Student: The binder, an antibody Fv, covers a stretch of strand and the neighbouring helices and loops on a PqqD family protein from Neptunomonas.

Target: MKHYQTAIKLDDFLVAEFDYSVILHHVFSDKVLLVSSSVLSALQKLEQNVLYSVDQLTSLLNDSSDGQVDAVIKTMISEGLLK

Starting design: VH: QVQLQESGPGLVAPSQSLSITCTVSGFSLTDYNVNWVRQPPGKGLEWLGMIHYDGRTSYNSALKSRLSISKDNSKSQVFLKMNSLHTDDTARYYCARLRNNSTHYWGQGTTVTVSS VL: DIVLTQSPASLSASVGETVTITCRASGNVNLNLAWYQQKQGKSPQLLVYYKSTLADGVPSRFSGSGSGTQYSLKINSLQPDDFGSYYCQHNGRRYTFGGGTKLEIK

Here is the predicted structure of the unmutated complex.
Amino acid sequence: MKHYQTAIKLDDFLVAEFDYSVILHHVFSDKVLLVSSSVLSALQKLEQNVLYSVDQLTSLLNDSSDGQVDAVIKTMISEGLLK
Amino acid sequence: QVQLQESGPGLVAPSQSLSITCTVSGFSLTDYNVNWVRQPPGKGLEWLGMIHYDGRTSYNSALKSRLSISKDNSKSQVFLKMNSLHTDDTARYYCARLRNNSTHYWGQGTTVTVSS
Amino acid sequence: DIVLTQSPASLSASVGETVTITCRASGNVNLNLAWYQQKQGKSPQLLVYYKSTLADGVPSRFSGSGSGTQYSLKINSLQPDDFGSYYCQHNGRRYTFGGGTKLEIK
């Protein structure tokens, strides 16, 4: 069973909303990531260096969604925000 | 359960140095930043500085010349040192885990009085 | 560094009233602004982060808003438990607090 943890440390980023996208600006490297508001919301709920199963992620991120949590998790994995 | 607890000297004379220890539990200092905040009696919150999980520090610009923050990851302790104390440095001193998102944890604070 | 100027410094209001506290930043802070509540004798508690997102357990009668350099915390239908001090905070490269607003019962 695969476990995931955050691949970025959100505390290192300044955050700016642009239309329906969020810009994450790394304060030390100045690198920029573009994420959706849903992905930002998910990242906010995760602890650093904690391993989560898919079931644990689904339970933690479940927020009266109609299946959007599963899509958010898959997006985070495919974009390298979970490792 | 995440906890932070400050331990300080209580009373310190002017011109001396202040040393406060923050002992943390429920998380690793290699994973989270720890901040120092003070509050003079009846006044507002003043951010003093932060030690980053990788050991880098940031300080309040007005106080930088008098402040030093360090830590011992293996002992789960963060240290605040402030030199050249004035009576205006009388305050409750907090250590806190302040993320720029949902979950914050504060110690109960320790009062330091700077008086002759 | 960003300087935060809160107004008013103190405010008297009755239970059931709606109040607004403002925070002016010396530069654009976008989402990097938080609001804290501090009751007398207690440690500060997070109310709002990223400008307008309520922290867990915070009643929906609290709301944060703003853009550019102007930000507000609004408290609808004040309850007895809402009286205390309120601080805005910028969480950028260095953290800064506003000067605070003391909210007292009329």

How should I read the positions and outcomes?

Tutor: H: and L: mark the binder's heavy and light chains, each numbered sequentially, and target residues have no prefix. Every structure and every effect on binding here is a computational prediction, not a measurement.

Student: In CDR-L2, L:Y50 rests against V15, L40 and Q44. Does L:Y50F weaken or strengthen the association?

Tutor: Neither, by the prediction. Phenylalanine reaches the same three residues, so the hydroxyl seems dispensable. The starting design remains the running best.

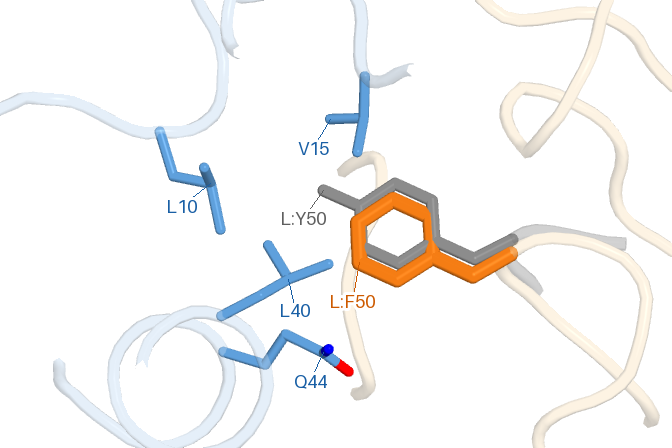
L:Y50F beside L10, V15, L40 and Q44, with the old side chain gray, the new one orange and the target blue. Throughout, dashed lines are the polar contacts of just the one model drawn; the text counts only contacts that most of the models share.

Student: H:H52, in CDR-H2, hydrogen bonds to D12 and lies against F28. Judge H:H52L: does binding drop?

Tutor: No, predicted binding holds steady, and the mutation is not kept. Leucine still meets F28, while H:N33 picks up a bond to D12, perhaps making up for the lost one.

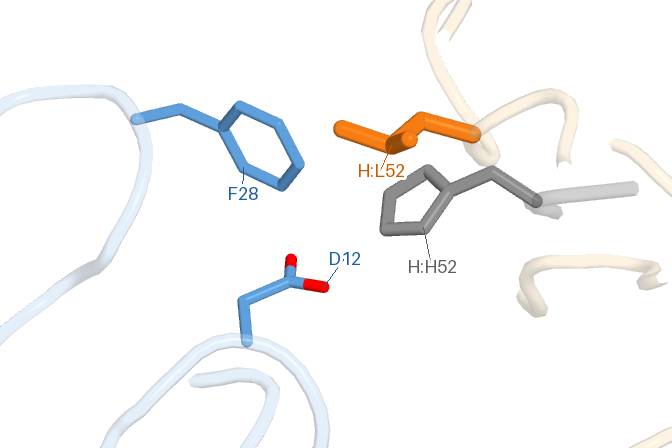
H:H52L with D12 and F28.

Student: L:N30, in CDR-L1, touches A16 and bonds to the backbone of E17. Would L:N30Y tighten or loosen the grip?

Tutor: Tighten it, in the model, making this the running best. The E17 bond goes, but tyrosine stays on A16 and L:L31 gains a backbone-to-backbone hydrogen bond with V15. The ring may seat the loop better along the strand.

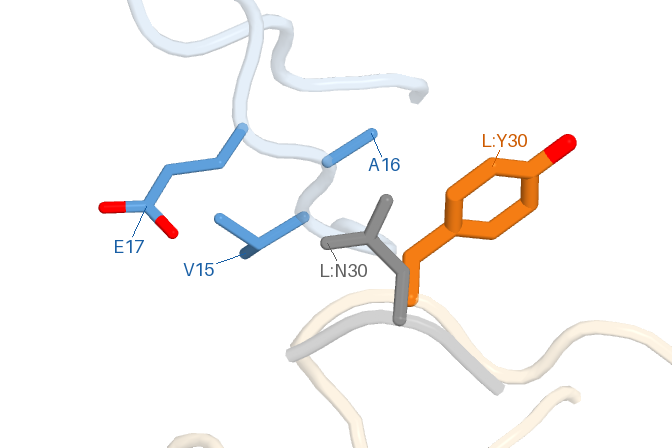
L:N30Y with V15, A16 and E17.

Student: Nearby, L:N32 contacts L14 and bonds to the backbone of V15. Does L:N32Y weaken or strengthen the association?

Tutor: It is predicted to weaken it severely, and is dropped. No reliable pose emerges, so I can only infer that the ring is too bulky to replace a small amide bonded to the strand.

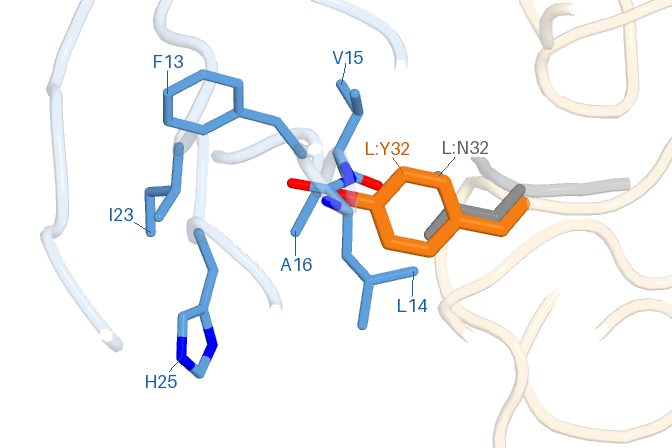
L:N32Y laid onto the earlier design's pose, near L14, V15 and H25.

Student: H:N101, in CDR-H3, touches Q44 and bonds to its backbone, L:Y30 sits on A16, and L:Y50 covers V15, L40 and Q44. Judge H:N101R with L:Y30R and L:Y50I: does binding drop?

Tutor: No, it is computed to stay level, so none is kept. H:R101 forms a salt bridge with D11 and bonds to the backbone of L46, but H:R99 loses its own bridge to D11. L:R30 stays on A16, and L:I50 only grazes its neighbours. Gains and losses may cancel.

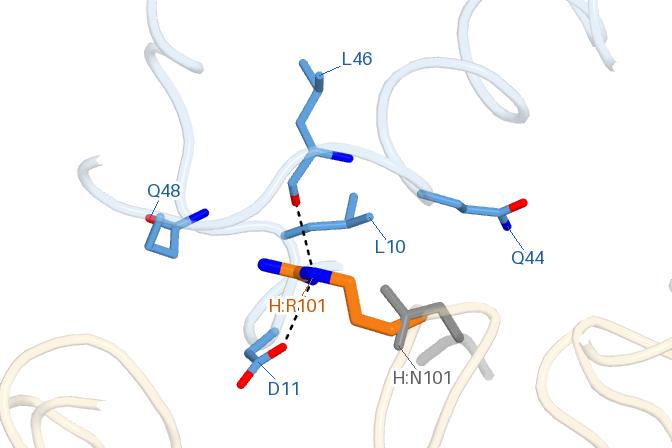
H:N101R with D11, Q44 and L46.

Student: H:Y53, in CDR-H2, leans on K9 and D12 and hydrogen bonds to D12. Would H:Y53V tighten or loosen the grip?

Tutor: Neither, likely, as modelled, and tyrosine stays. Valine keeps only the K9 contact, but H:N33 again bonds to D12, which apparently accepts different partners.

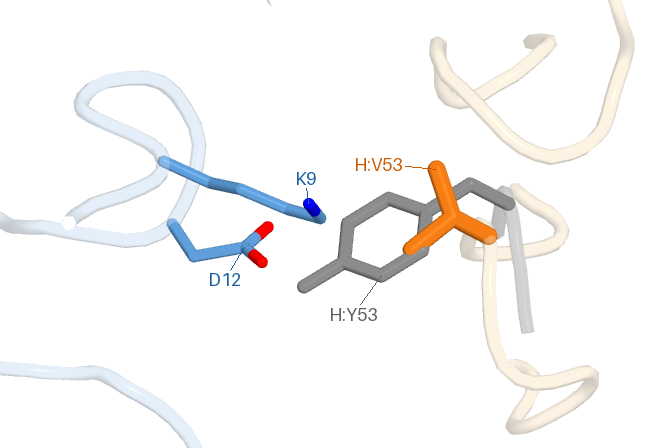
H:Y53V with K9 and D12.

Student: Back to L:Y30, on A16. Does L:Y30L weaken or strengthen the association?

Tutor: The prediction is that it weakens it, so tyrosine remains. Leucine touches A16 too, so the contacts don't explain the loss. A broad, flat side chain may suit this spot better than a branched one.

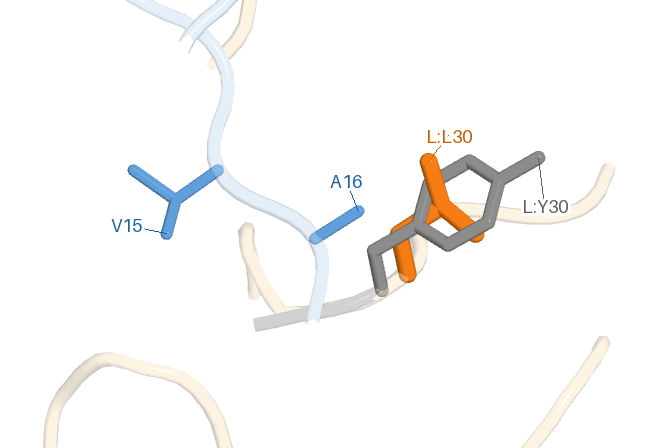
L:Y30L with V15 and A16.

Student: L:L31 lies against V15 and E17 and makes that backbone bond to V15. Judge L:L31Y: does binding drop?

Tutor: Yes, predicted binding drops steeply, and the variant is discarded. Its placement on the target is too uncertain to read. A rigid ring probably does not fit where the loop presses against the strand.

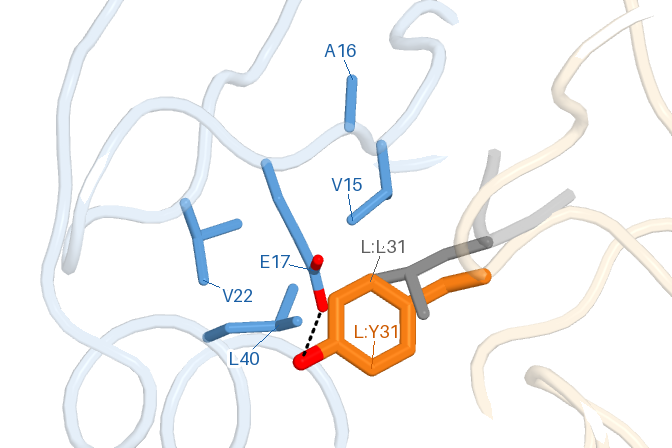
L:L31Y with V15, E17, V22 and L40.

Student: H:Y53 engages K9 and D12, H:R56 rests on F28, and L:Y30 on A16. Would H:Y53H, H:R56D and L:Y30W together tighten or loosen the grip?

Tutor: Neither, going by the prediction, and the running best stands. Histidine keeps the K9 contact and D12 bond, aspartate still meets F28, and tryptophan extends from A16 to F18. Preserved contacts may explain why even a charge reversal is tolerated in this combination.

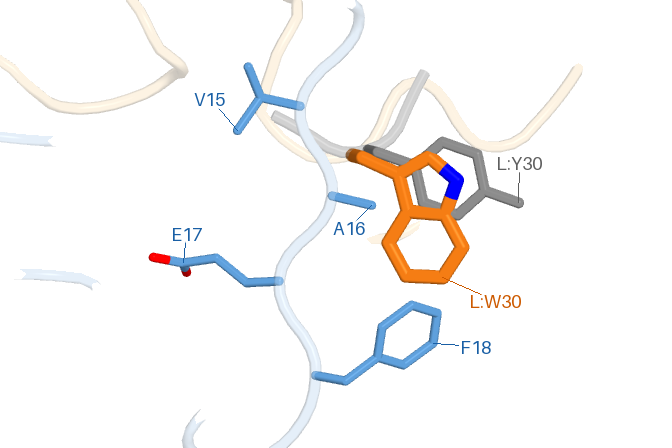
L:Y30W with A16, E17 and F18.

Student: H:D54 and L:V29 have no lasting target contact, while L:R93, in CDR-L3, touches V27 and bonds to its backbone. Do H:D54S, L:V29L and L:R93K together weaken or strengthen the association?

Tutor: They strengthen it in the model, and all three enter the running best. Lysine leaves V27 for F28, and the other two still make no steady contact. That doesn't explain the gain, and no one mutation can take the credit.

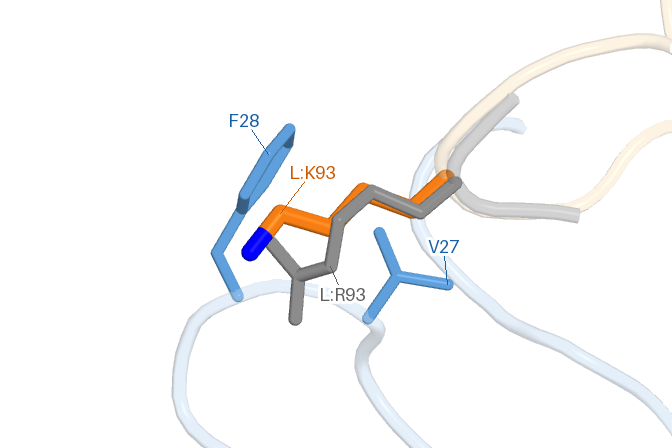
L:R93K with V27 and F28.

Student: H:T103 grazes E47, L:H90 grazes L14, and L:Y50 now rests on V15 and Q44. Judge H:T103R with L:Y50E and L:H90N: does binding drop?

Tutor: Yes, the computed drop is large, and none is kept. Glutamate bonds to Q44 and touches L40 but leaves V15. H:R103 only brushes E47, L:N90 has no steady partner, and H:R99 loses a salt bridge it had with E47. A charge beside hydrophobic residues could be costly, though the blame can't be separated.

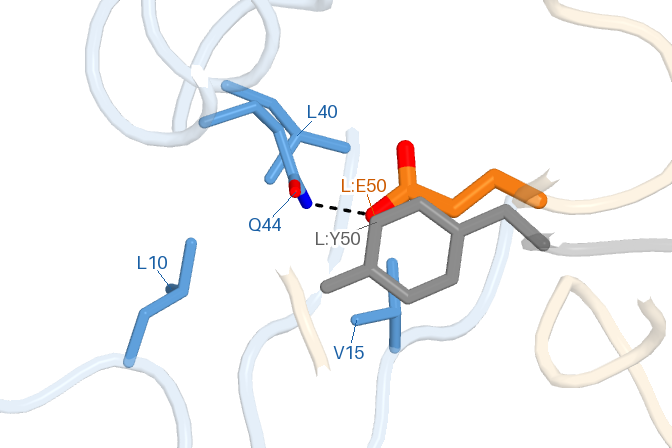
L:Y50E with L10, V15, L40 and Q44.

Student: In CDR-H1, H:D31 touches N49, and H:Y32 lies on Q48, bonding to its backbone and to E47. H:Y53 still engages K9 and D12. Would H:D31P, H:Y32F and H:Y53R tighten or loosen the grip?

Tutor: Loosen it greatly, by the prediction, so they are set aside. Proline's backbone bonds to Q48 and arginine forms a salt bridge with D12, but phenylalanine loses both of tyrosine's bonds and H:N101 lets go of Q44. The missing hydroxyl is one suspect, and proline's stiffness another.

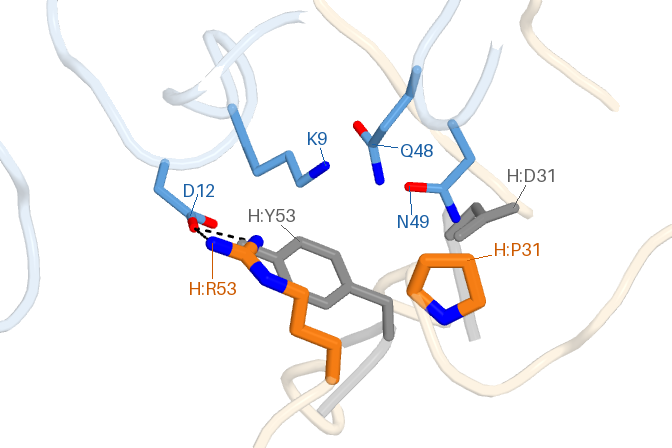
H:Y53R and H:D31P with K9, D12, Q48 and N49.

Student: H:R97, in CDR-H3, has a salt bridge with E47, L:L31 holds V15 and E17, and L:Y50 covers V15 and Q44. Do H:R97L, L:L31M and L:Y50F weaken or strengthen the association?

Tutor: They do neither, as computed, and are not carried forward. That bridge goes, but methionine keeps the backbone bond and also reaches A16 and L40, while phenylalanine adds L10. The extra packing may offset the loss.

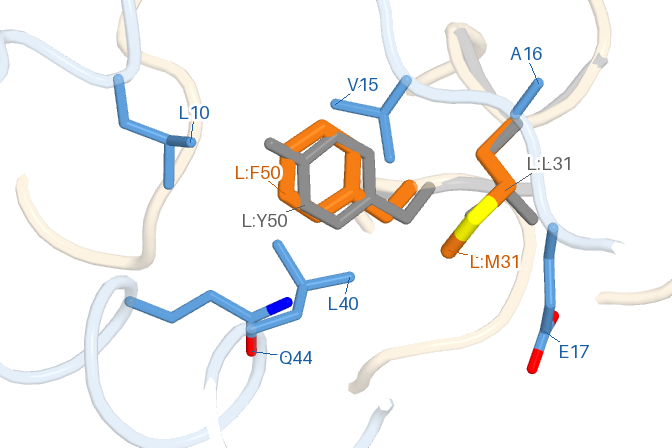
L:L31M and L:Y50F with L10, V15, A16, E17, L40 and Q44.

Student: Take L:L31 alone, with its V15 and E17 contacts and backbone bond. Judge L:L31V: does binding drop?

Tutor: Yes, it drops in the model, so leucine stays. Valine touches both residues but loses the bond to V15. This position seems to suit a longer, flexible aliphatic chain better than a short one or a ring.

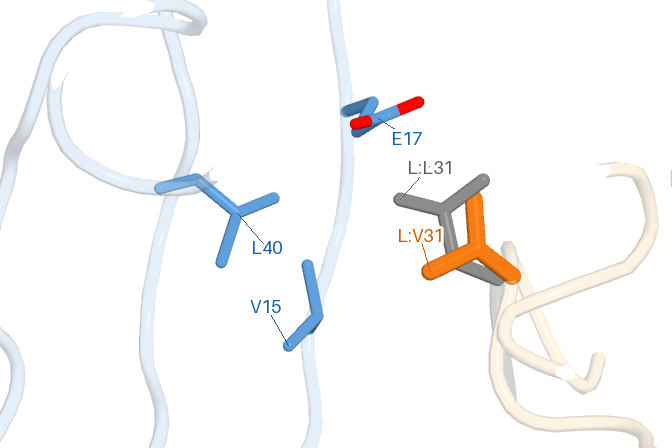
L:L31V with V15, E17 and L40.

Student: H:L98, in CDR-H3, has no lasting contact with the target. Would H:L98T tighten or loosen the grip?

Tutor: It is predicted to tighten it, and joins the running best. Threonine hydrogen bonds to D11, and the loop trades partners: H:R99 leaves D11, and it and H:N100 replace H:N101 in bonding to the backbone of Q44. A small polar side chain probably suits the acidic D11 better than leucine.

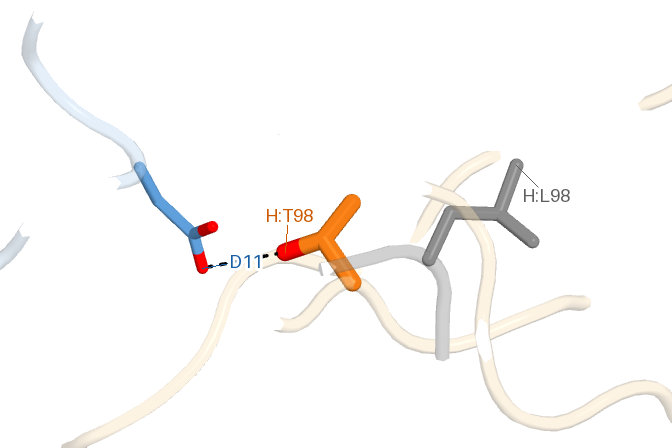
H:L98T with D11.

Student: L:Y95, in CDR-L3, also lacks a lasting contact. Does L:Y95K weaken or strengthen the association?

Tutor: Neither is predicted, and it is not kept. Lysine finds no steady partner either, which probably explains the indifference.

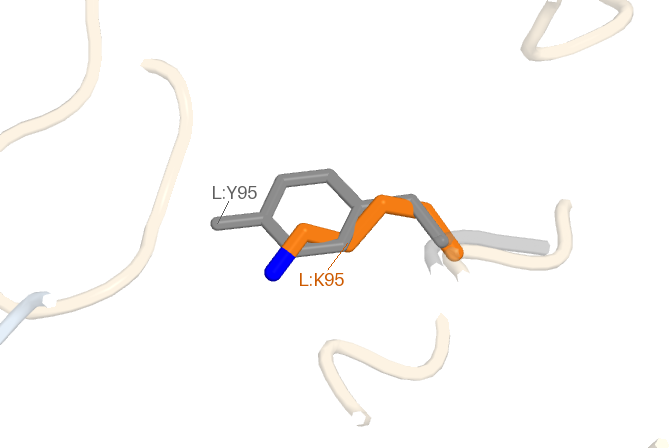
L:Y95K, with no target residue close enough to be drawn.

Student: H:R99 now bonds to the backbone of Q44 and forms a salt bridge with E47. L:Y30 sits on A16, and L:N32 holds L14 and the backbone of V15. Judge H:R99Y with L:Y30I and L:N32F: does binding drop?

Tutor: Yes, predicted binding falls sharply, and all three are dropped. There is no trustworthy pose. The ring at L:32 recalls the tyrosine result there, but losing the arginine's charge or the ring at L:30 could also contribute.

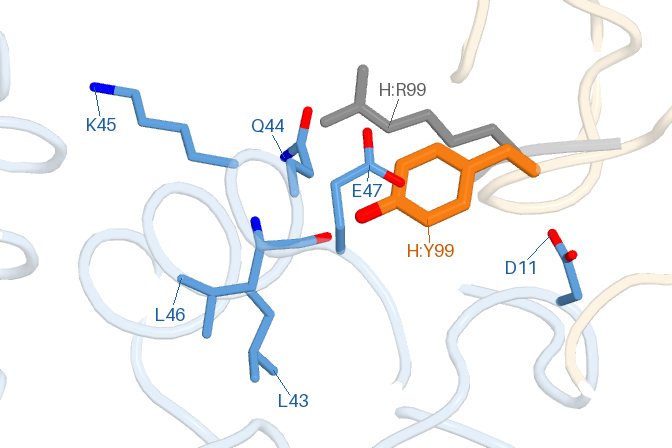
H:R99Y laid onto the earlier design's pose, near D11, Q44 and E47.

Student: Which design comes out best overall?

Tutor: The one carrying L:N30Y, H:D54S, L:V29L, L:R93K and H:L98T. Its modelled interface is confident, and it is predicted to bind far better than the start.

Final design: VH: QVQLQESGPGLVAPSQSLSITCTVSGFSLTDYNVNWVRQPPGKGLEWLGMIHYSGRTSYNSALKSRLSISKDNSKSQVFLKMNSLHTDDTARYYCARTRNNSTHYWGQGTTVTVSS VL: DIVLTQSPASLSASVGETVTITCRASGNLYLNLAWYQQKQGKSPQLLVYYKSTLADGVPSRFSGSGSGTQYSLKINSLQPDDFGSYYCQHNGKRYTFGGGTKLEIK

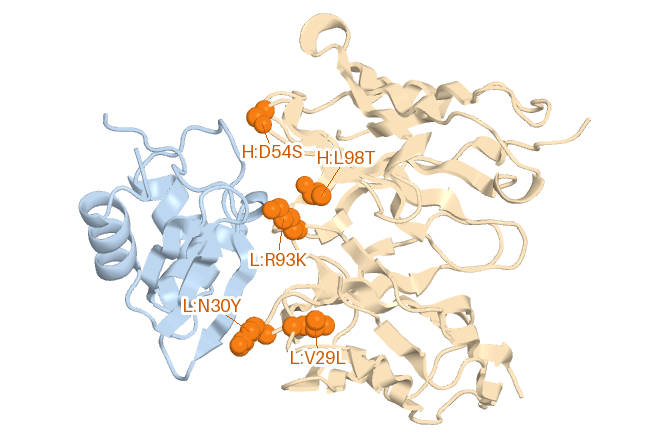
The whole final complex, with the target pale blue, the binder pale orange and side chains that differ from the start as orange spheres.

Student: So what does this target want from a binder?

Tutor: The predictions favor CDR-L1 fitted closely along the strand from L14 to E17, with tyrosine at L:30, leucine or perhaps methionine at L:31, and asparagine at L:32. Beside V15 and Q44, either tyrosine or phenylalanine serves at L:50.

On the heavy chain they favor hydrogen bond donors: H:T98 for D11, H:N100 and H:N101 for D11, F13 and Q44, and H:Y32 and H:R99 for E47 and the nearby backbone. H:52 and H:53 are more forgiving, apparently while something still bonds to D12.

They disfavor rings at L:31 and L:32, valine at L:31 and leucine at L:30. Glutamate at L:50 and loss of the H:Y32 hydroxyl also call for caution, though that evidence comes only from combined mutations.